User: How can a binder grip a patch made of an alanine-rich helix, a short loop and a neighbouring strand? Small side chains offer little to hold, and exposed backbone already has water for a partner. The target is 2-amino-4-hydroxy-6-hydroxymethyldihydropteridine pyrophosphokinase from Pseudomonadota.

Target: MRAPVLAYIGLGANLGAPVAALQNALAALAALPQCTLLRHSALYGSTPVDSSGPDYVNAVAELSTTLTAPALLQALQQLEQGAGRERPYRNAPRTLDLDLLLFGGATIHSPTLTVPHPRMRERAFVLLPLAELLPAHFNAADLAAVQGQSIWRMAG

Starting minibinder, 69 residues: NYYGKKMAKRKKAKRKIKQALNVSRGSRKDRLLLGKNSAKVFKKQMKGDKEFVKELDRIIKAIEKLQKQ

Expert: It has to repay the cost of displacing that water with matching shape and chemistry. Every structure and outcome here is computed, with nothing measured. Each round makes swaps in the parent, the best binder so far, and is compared with it.

User: What does Asn37→Trp do in the binder's second helix?

Expert: Asn37 grazes target Gln23, Asn24 and Ala27. The swap is predicted to be damaging. No reliable binding pose emerges, perhaps because the indole is too bulky beside the target helix.

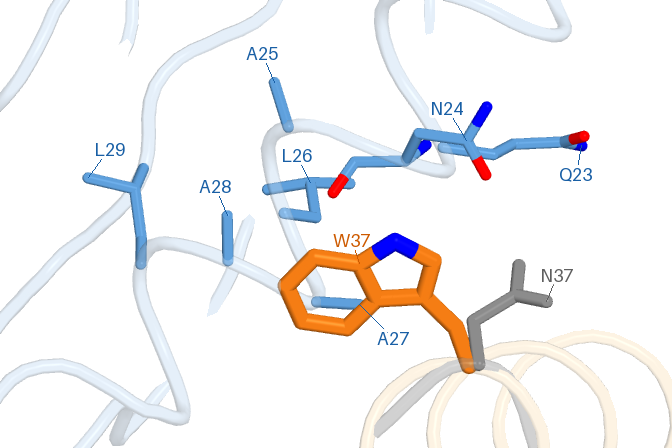
Asn37→Trp on the parent's pose near target Gln23, Asn24 and Ala27, with the old side chain gray, the new one orange and target residues blue. Dashes in these pictures mark polar contacts in a single prediction; the description keeps to bonds found in a majority of the models.

User: And Arg25→Pro, Leu34→Tyr and Val41→Ile together?

Expert: In the binder's loop, Arg25 forms a salt bridge with target Glu132. In its second helix, Leu34 rests against target Leu26, Ala27 and Leu37, and Val41 against Ala27. The combination is predicted to be damaging, and its placement is uncertain. Lost charge pairing or crowding could be responsible.

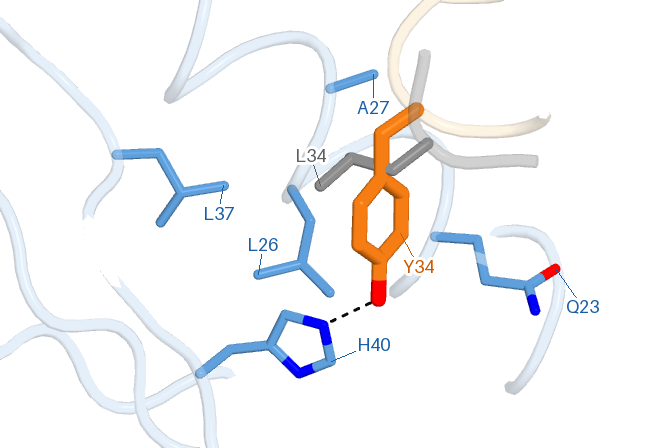
Leu34→Tyr beside target Leu26, Ala27 and Leu37.

User: What about Gln19→Ile, Ser38→Thr and Phe42→Pro?

Expert: Gln19, in the first helix, brushes target Thr36. In the second, Ser38 skims target Ala27 and Phe42 covers target Ala31. These swaps are predicted to be damaging, leaving no dependable pose. Proline removes the ring and may distort the helix, though its effect isn't isolated.

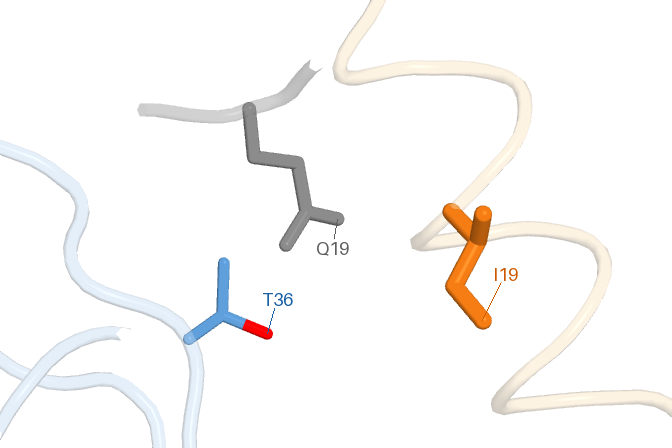
Gln19→Ile on the parent's pose, beside target Thr36.

User: How do Ser24→Glu, Arg25→Trp and Val41→Leu fare?

Expert: Loop residue Ser24 lightly touches target Leu38 and Arg39, while Arg25 pairs with target Glu132 and Val41 meets target Ala27. The predicted effect is damaging. The complex is unresolved, so losing the salt bridge is only one possible cause.

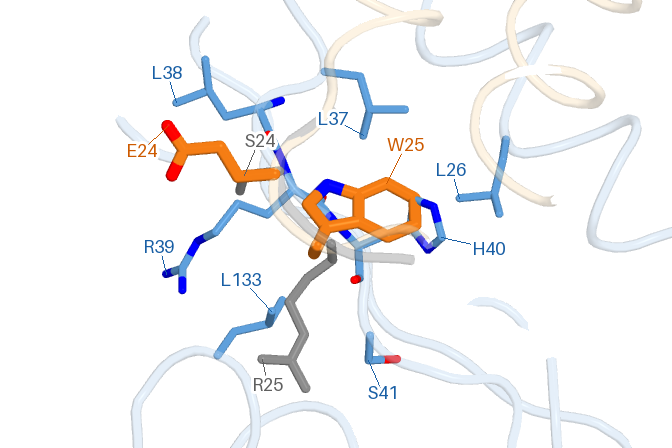
Arg25→Trp and Ser24→Glu on the parent's pose, near target Leu38, Arg39 and His40.

User: What happens with Asp30→His?

Expert: Asp30, in the second helix, just reaches target Gly156. Histidine is predicted to be damaging, with no trustworthy pose. So faint an original contact doesn't explain the result.

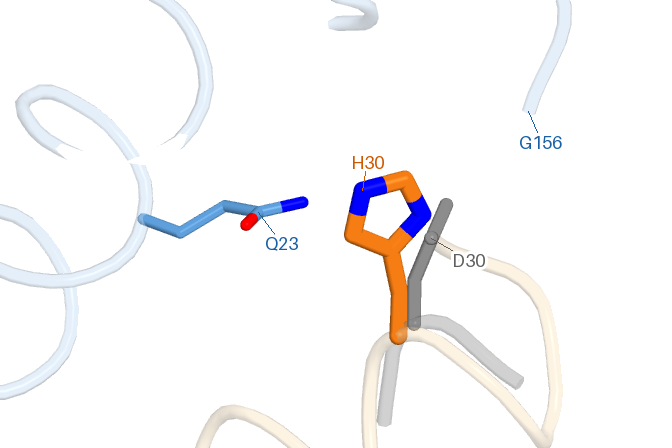
Asp30→His with target Gln23 and Gly156.

User: And Arg25→Leu alone?

Expert: Arg25 supplies the salt bridge to target Glu132. Replacing it is predicted to be damaging. The binder has no clear placement, plausibly because leucine cannot pair with a carboxylate.

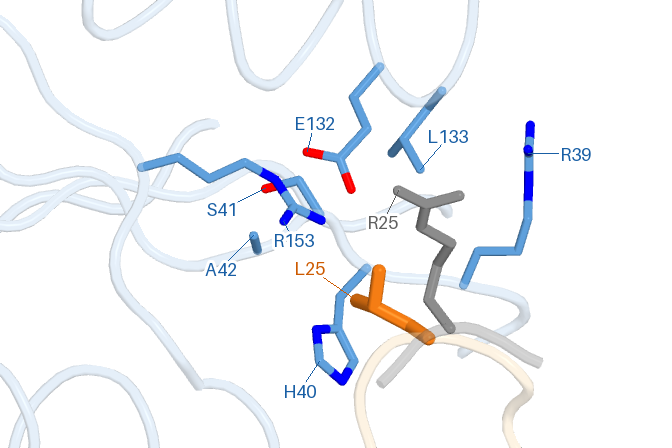
Arg25→Leu on the parent's pose, near target Arg39 and Glu132.

User: What of Ser24→Tyr, Leu33→Tyr and Val41→Leu?

Expert: Ser24 brushes target Leu38 and Arg39, second-helix Leu33 leans on target Gln23, and Val41 on target Ala27. Together the swaps are predicted to be damaging. All add bulk, which may spoil the fit, but no credible pose shows where.

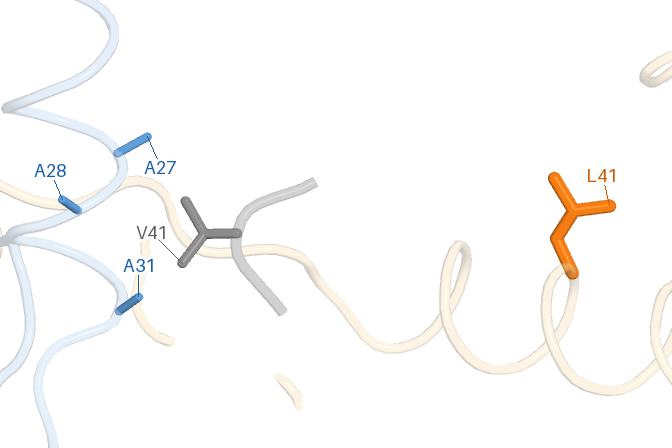
Val41→Leu on the parent's pose, by target Ala27, Ala28 and Ala31.

User: How does Asn37→Val compare?

Expert: Asn37 sits at the fringe of target Gln23, Asn24 and Ala27. Valine is predicted to be damaging and leaves the docking uncertain. Since both small and large hydrophobic replacements lose, polarity may matter more than size here.

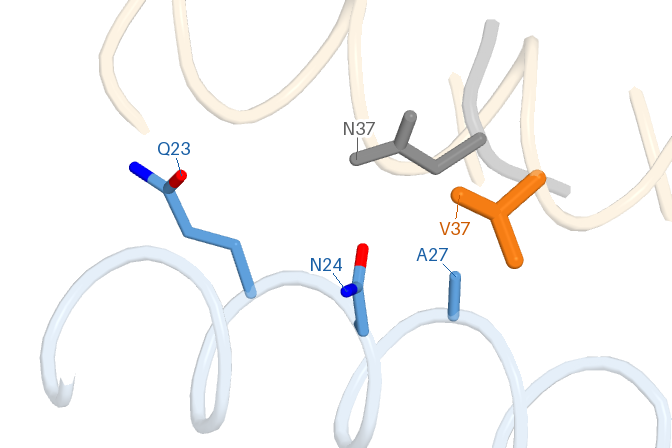
Asn37→Val beside target Gln23, Asn24 and Ala27.

User: What does Lys16→Arg do?

Expert: From the first helix, Lys16 hydrogen-bonds to the backbone of target Ala30, Leu32 and Cys35 and lies against Ala31. Arginine is predicted to be damaging, with no settled pose. It keeps the charge, but its broad guanidinium may not fit carbonyls that converge on a compact ammonium group.

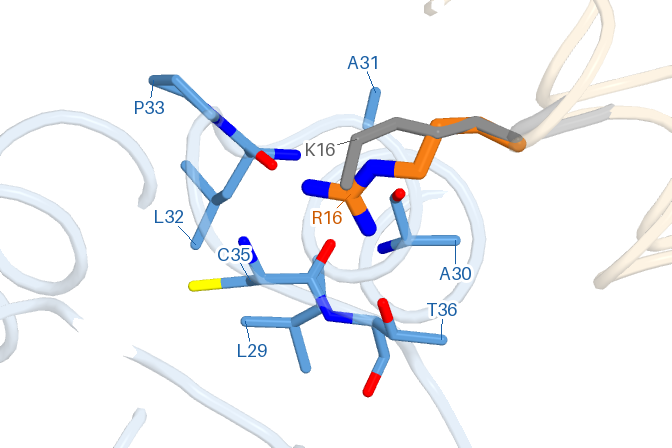
Lys16→Arg on the parent's pose, near target Ala30, Leu32 and Cys35.

User: And Lys12→Phe?

Expert: Lys12, also in the first helix, has no lasting target contact. This swap is predicted to be advantageous. Phe12 sits against target Pro33, and binder Ser24 gains a hydrogen bond to the backbone of target Leu38. Aromatic faces suit proline rings, which probably helps. This variant becomes the parent.

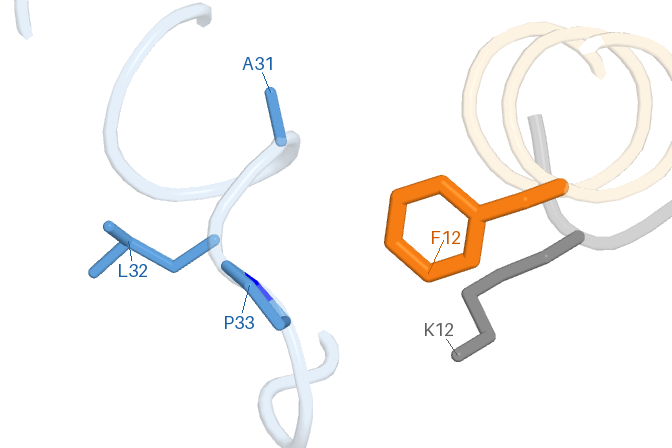
Lys12→Phe beside target Ala31, Leu32 and Pro33.

User: What about Val23→Asn, Asp30→Glu and Ser38→Val?

Expert: All start with glancing contacts: loop residue Val23 with target Leu37 through His40, Asp30 with target Gly156, and Ser38 with target Ala27. The set is predicted to be strongly advantageous. Asn23 hydrogen-bonds to the backbone of target Leu37 and Leu38, while binder Ser24 loses its bond. Val38 nestles against target Ala27, and Glu30 makes no stable contact. An amide plausibly suits exposed strand backbone, and valine the alanine's methyl group, but this round cannot divide the credit. All three swaps carry forward.

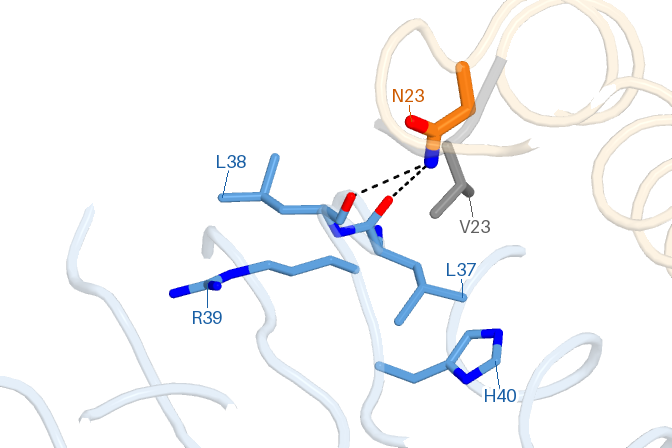
Val23→Asn beside target Leu37, Leu38, Arg39 and His40.

User: How does Lys16→Leu fare on this parent?

Expert: Lys16 still bonds to the backbone of target Ala30, Leu32 and Cys35 and touches Ala31. Leucine is predicted to be severely damaging. No convincing pose remains, likely because a hydrocarbon side chain cannot donate those hydrogen bonds.

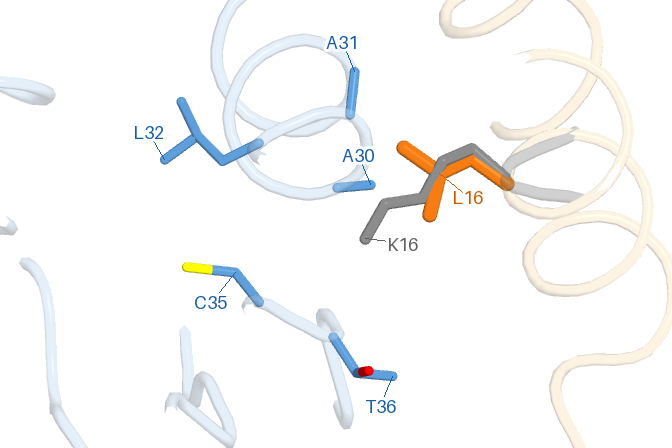
Lys16→Leu on the parent's pose, near target Ala30, Leu32 and Cys35.

User: And Asn23→Val?

Expert: Asn23 bonds to the backbone of target Leu37 and Leu38. Reverting it is predicted to be damaging. Valine only skims target Leu37 through His40. This single swap shows that asparagine contributes in its own right, probably through those bonds.

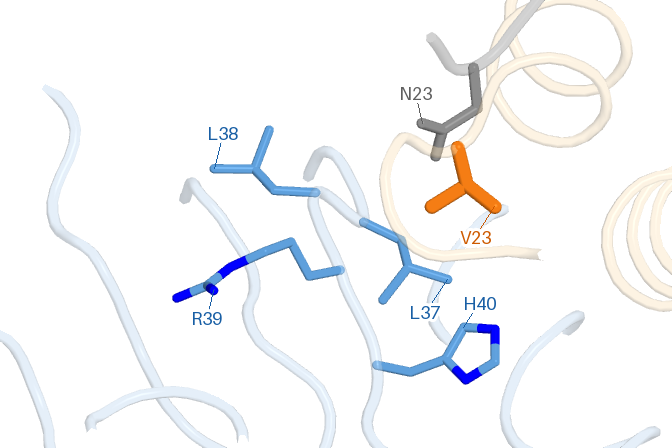
Asn23→Val alongside target Leu37 through His40.

User: What follows from Asn23→Phe, Arg25→Asp and Val38→Ile?

Expert: Asn23 bonds to the target strand, Arg25 now lies near the similarly charged target Arg39, and Val38 meets target Ala27. The trio is predicted to be damaging. Phe23 spreads over target Leu37 through His40, Asp25 contacts target Arg39, and Ile38 reaches target Ala27 and Ala30. However, the strand bonds vanish, and binder Lys16 loses its contact with target Ala31 and its bond to Leu32. Extra packing apparently fails to repay those losses.

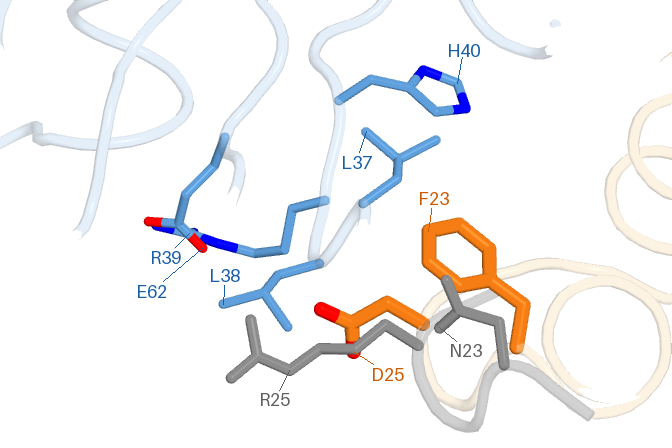
Asn23→Phe and Arg25→Asp near target Leu37 through His40 and Glu62.

User: What does Phe42→Tyr do?

Expert: Phe42 covers target Ala31. Tyrosine is predicted to be damaging, although it keeps that contact and adds a hydrogen bond to the alanine's backbone. The contacts don't explain this; stripping water from the hydroxyl might cost more than the bond returns.

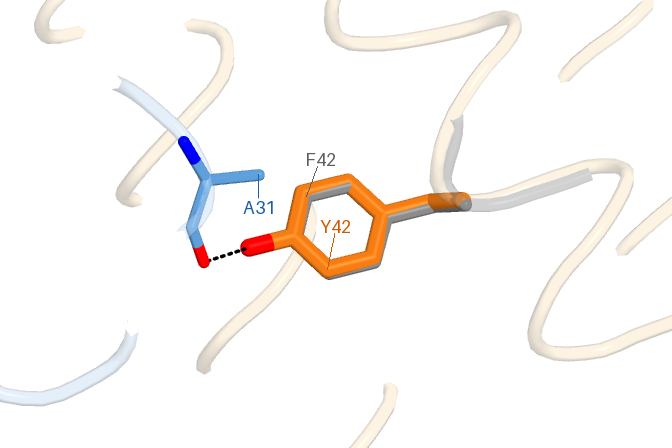
Phe42→Tyr beside target Ala31.

User: And Phe12→Tyr, Lys16→Val and Val38→Ile?

Expert: Phe12 rests on target Pro33, Lys16 bonds to the backbone around it, and Val38 touches target Ala27. The predicted effect is heavily damaging, with no reliable placement. Losing lysine is the likeliest cause, given the leucine result, but the other swaps may contribute.

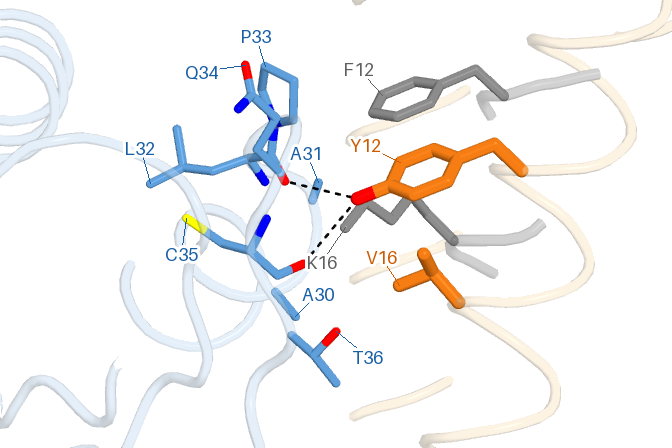
Lys16→Val and Phe12→Tyr near target Ala30 through Thr36.

User: How about Phe12→Asp, Lys16→Phe and Leu34→Tyr?

Expert: Phe12 and Lys16 hold the target's loop region, while Leu34 fits against target Leu26, Ala27 and Leu37. These swaps are predicted to be severely damaging, and the pose is undetermined. Lost backbone bonds, a charge beside proline and crowding could all play a part.

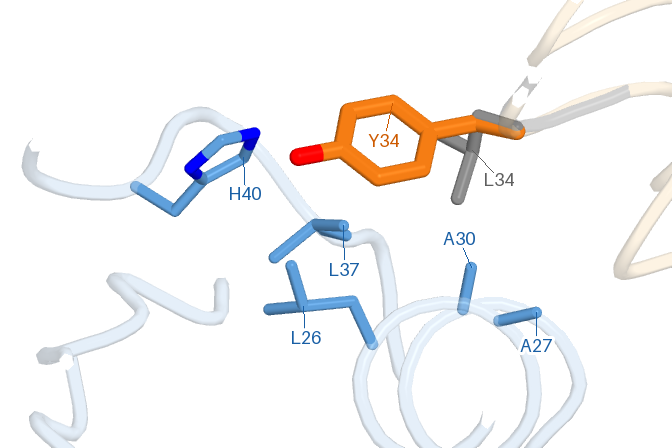
Leu34→Tyr on the parent's pose, by target Leu26, Ala27 and Leu37.

User: What about Asn23→Trp, Glu30→Asn and Leu33→Ser?

Expert: Asn23 bonds to target Leu37 and Leu38, Glu30 has no steady partner, and Leu33 leans on target Gln23. The combination is predicted to be damaging. Trp23 keeps the backbone bond to target Leu38 and covers Leu38 through His40, but lacks the Leu37 bond. Neither Asn30 nor Ser33 holds a contact, and binder Leu34 loses target Leu26. The indole probably cannot offset the lost bond and helix packing.

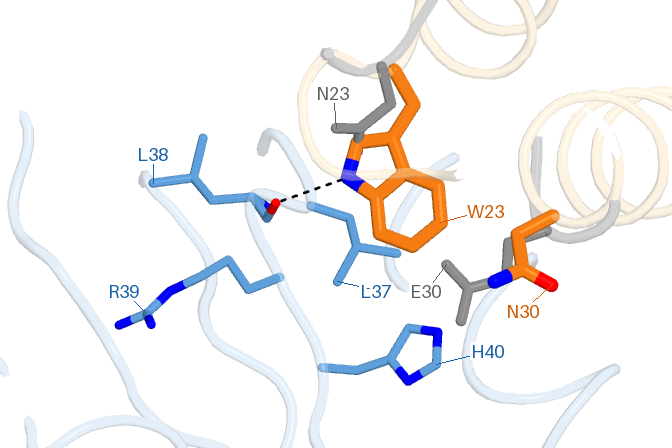
Asn23→Trp and Glu30→Asn with target Leu37 through His40.

User: Which design ranks highest overall?

Expert: The one carrying Lys12→Phe, Val23→Asn, Asp30→Glu and Ser38→Val. It ranks far above the start, with a confidently predicted interface.

Its sequence: NYYGKKMAKRKFAKRKIKQALNNSRGSRKERLLLGKNVAKVFKKQMKGDKEFVKELDRIIKAIEKLQKQ

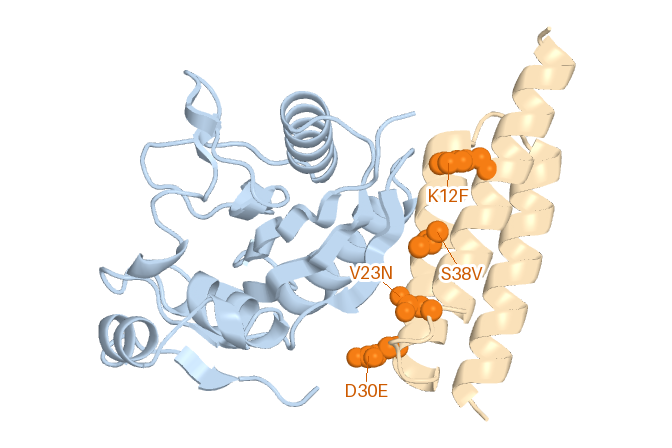
The final complex, with the target pale blue, the binder pale orange and side chains that differ from the start as orange spheres.

User: So what does this target want from a binder?

Expert: The predictions favor polar groups matched to its backbone: lysine at binder position 16 for target Ala30, Leu32 and Cys35, and asparagine at 23 for target Leu37 and Leu38. Around these, they favor phenylalanine at 12 over target Pro33 and at 42 over target Ala31. Binder Leu33, Leu34, Val38 and Val41 give the target helix a modestly sized aliphatic face, although none is tested alone.

The predictions argue against replacing binder Lys16, even with arginine, putting hydrophobic residues at 23 or 37, or adding a hydroxyl at 42. Above all, they favor keeping the backbone hydrogen bonds over gaining contact through bulk.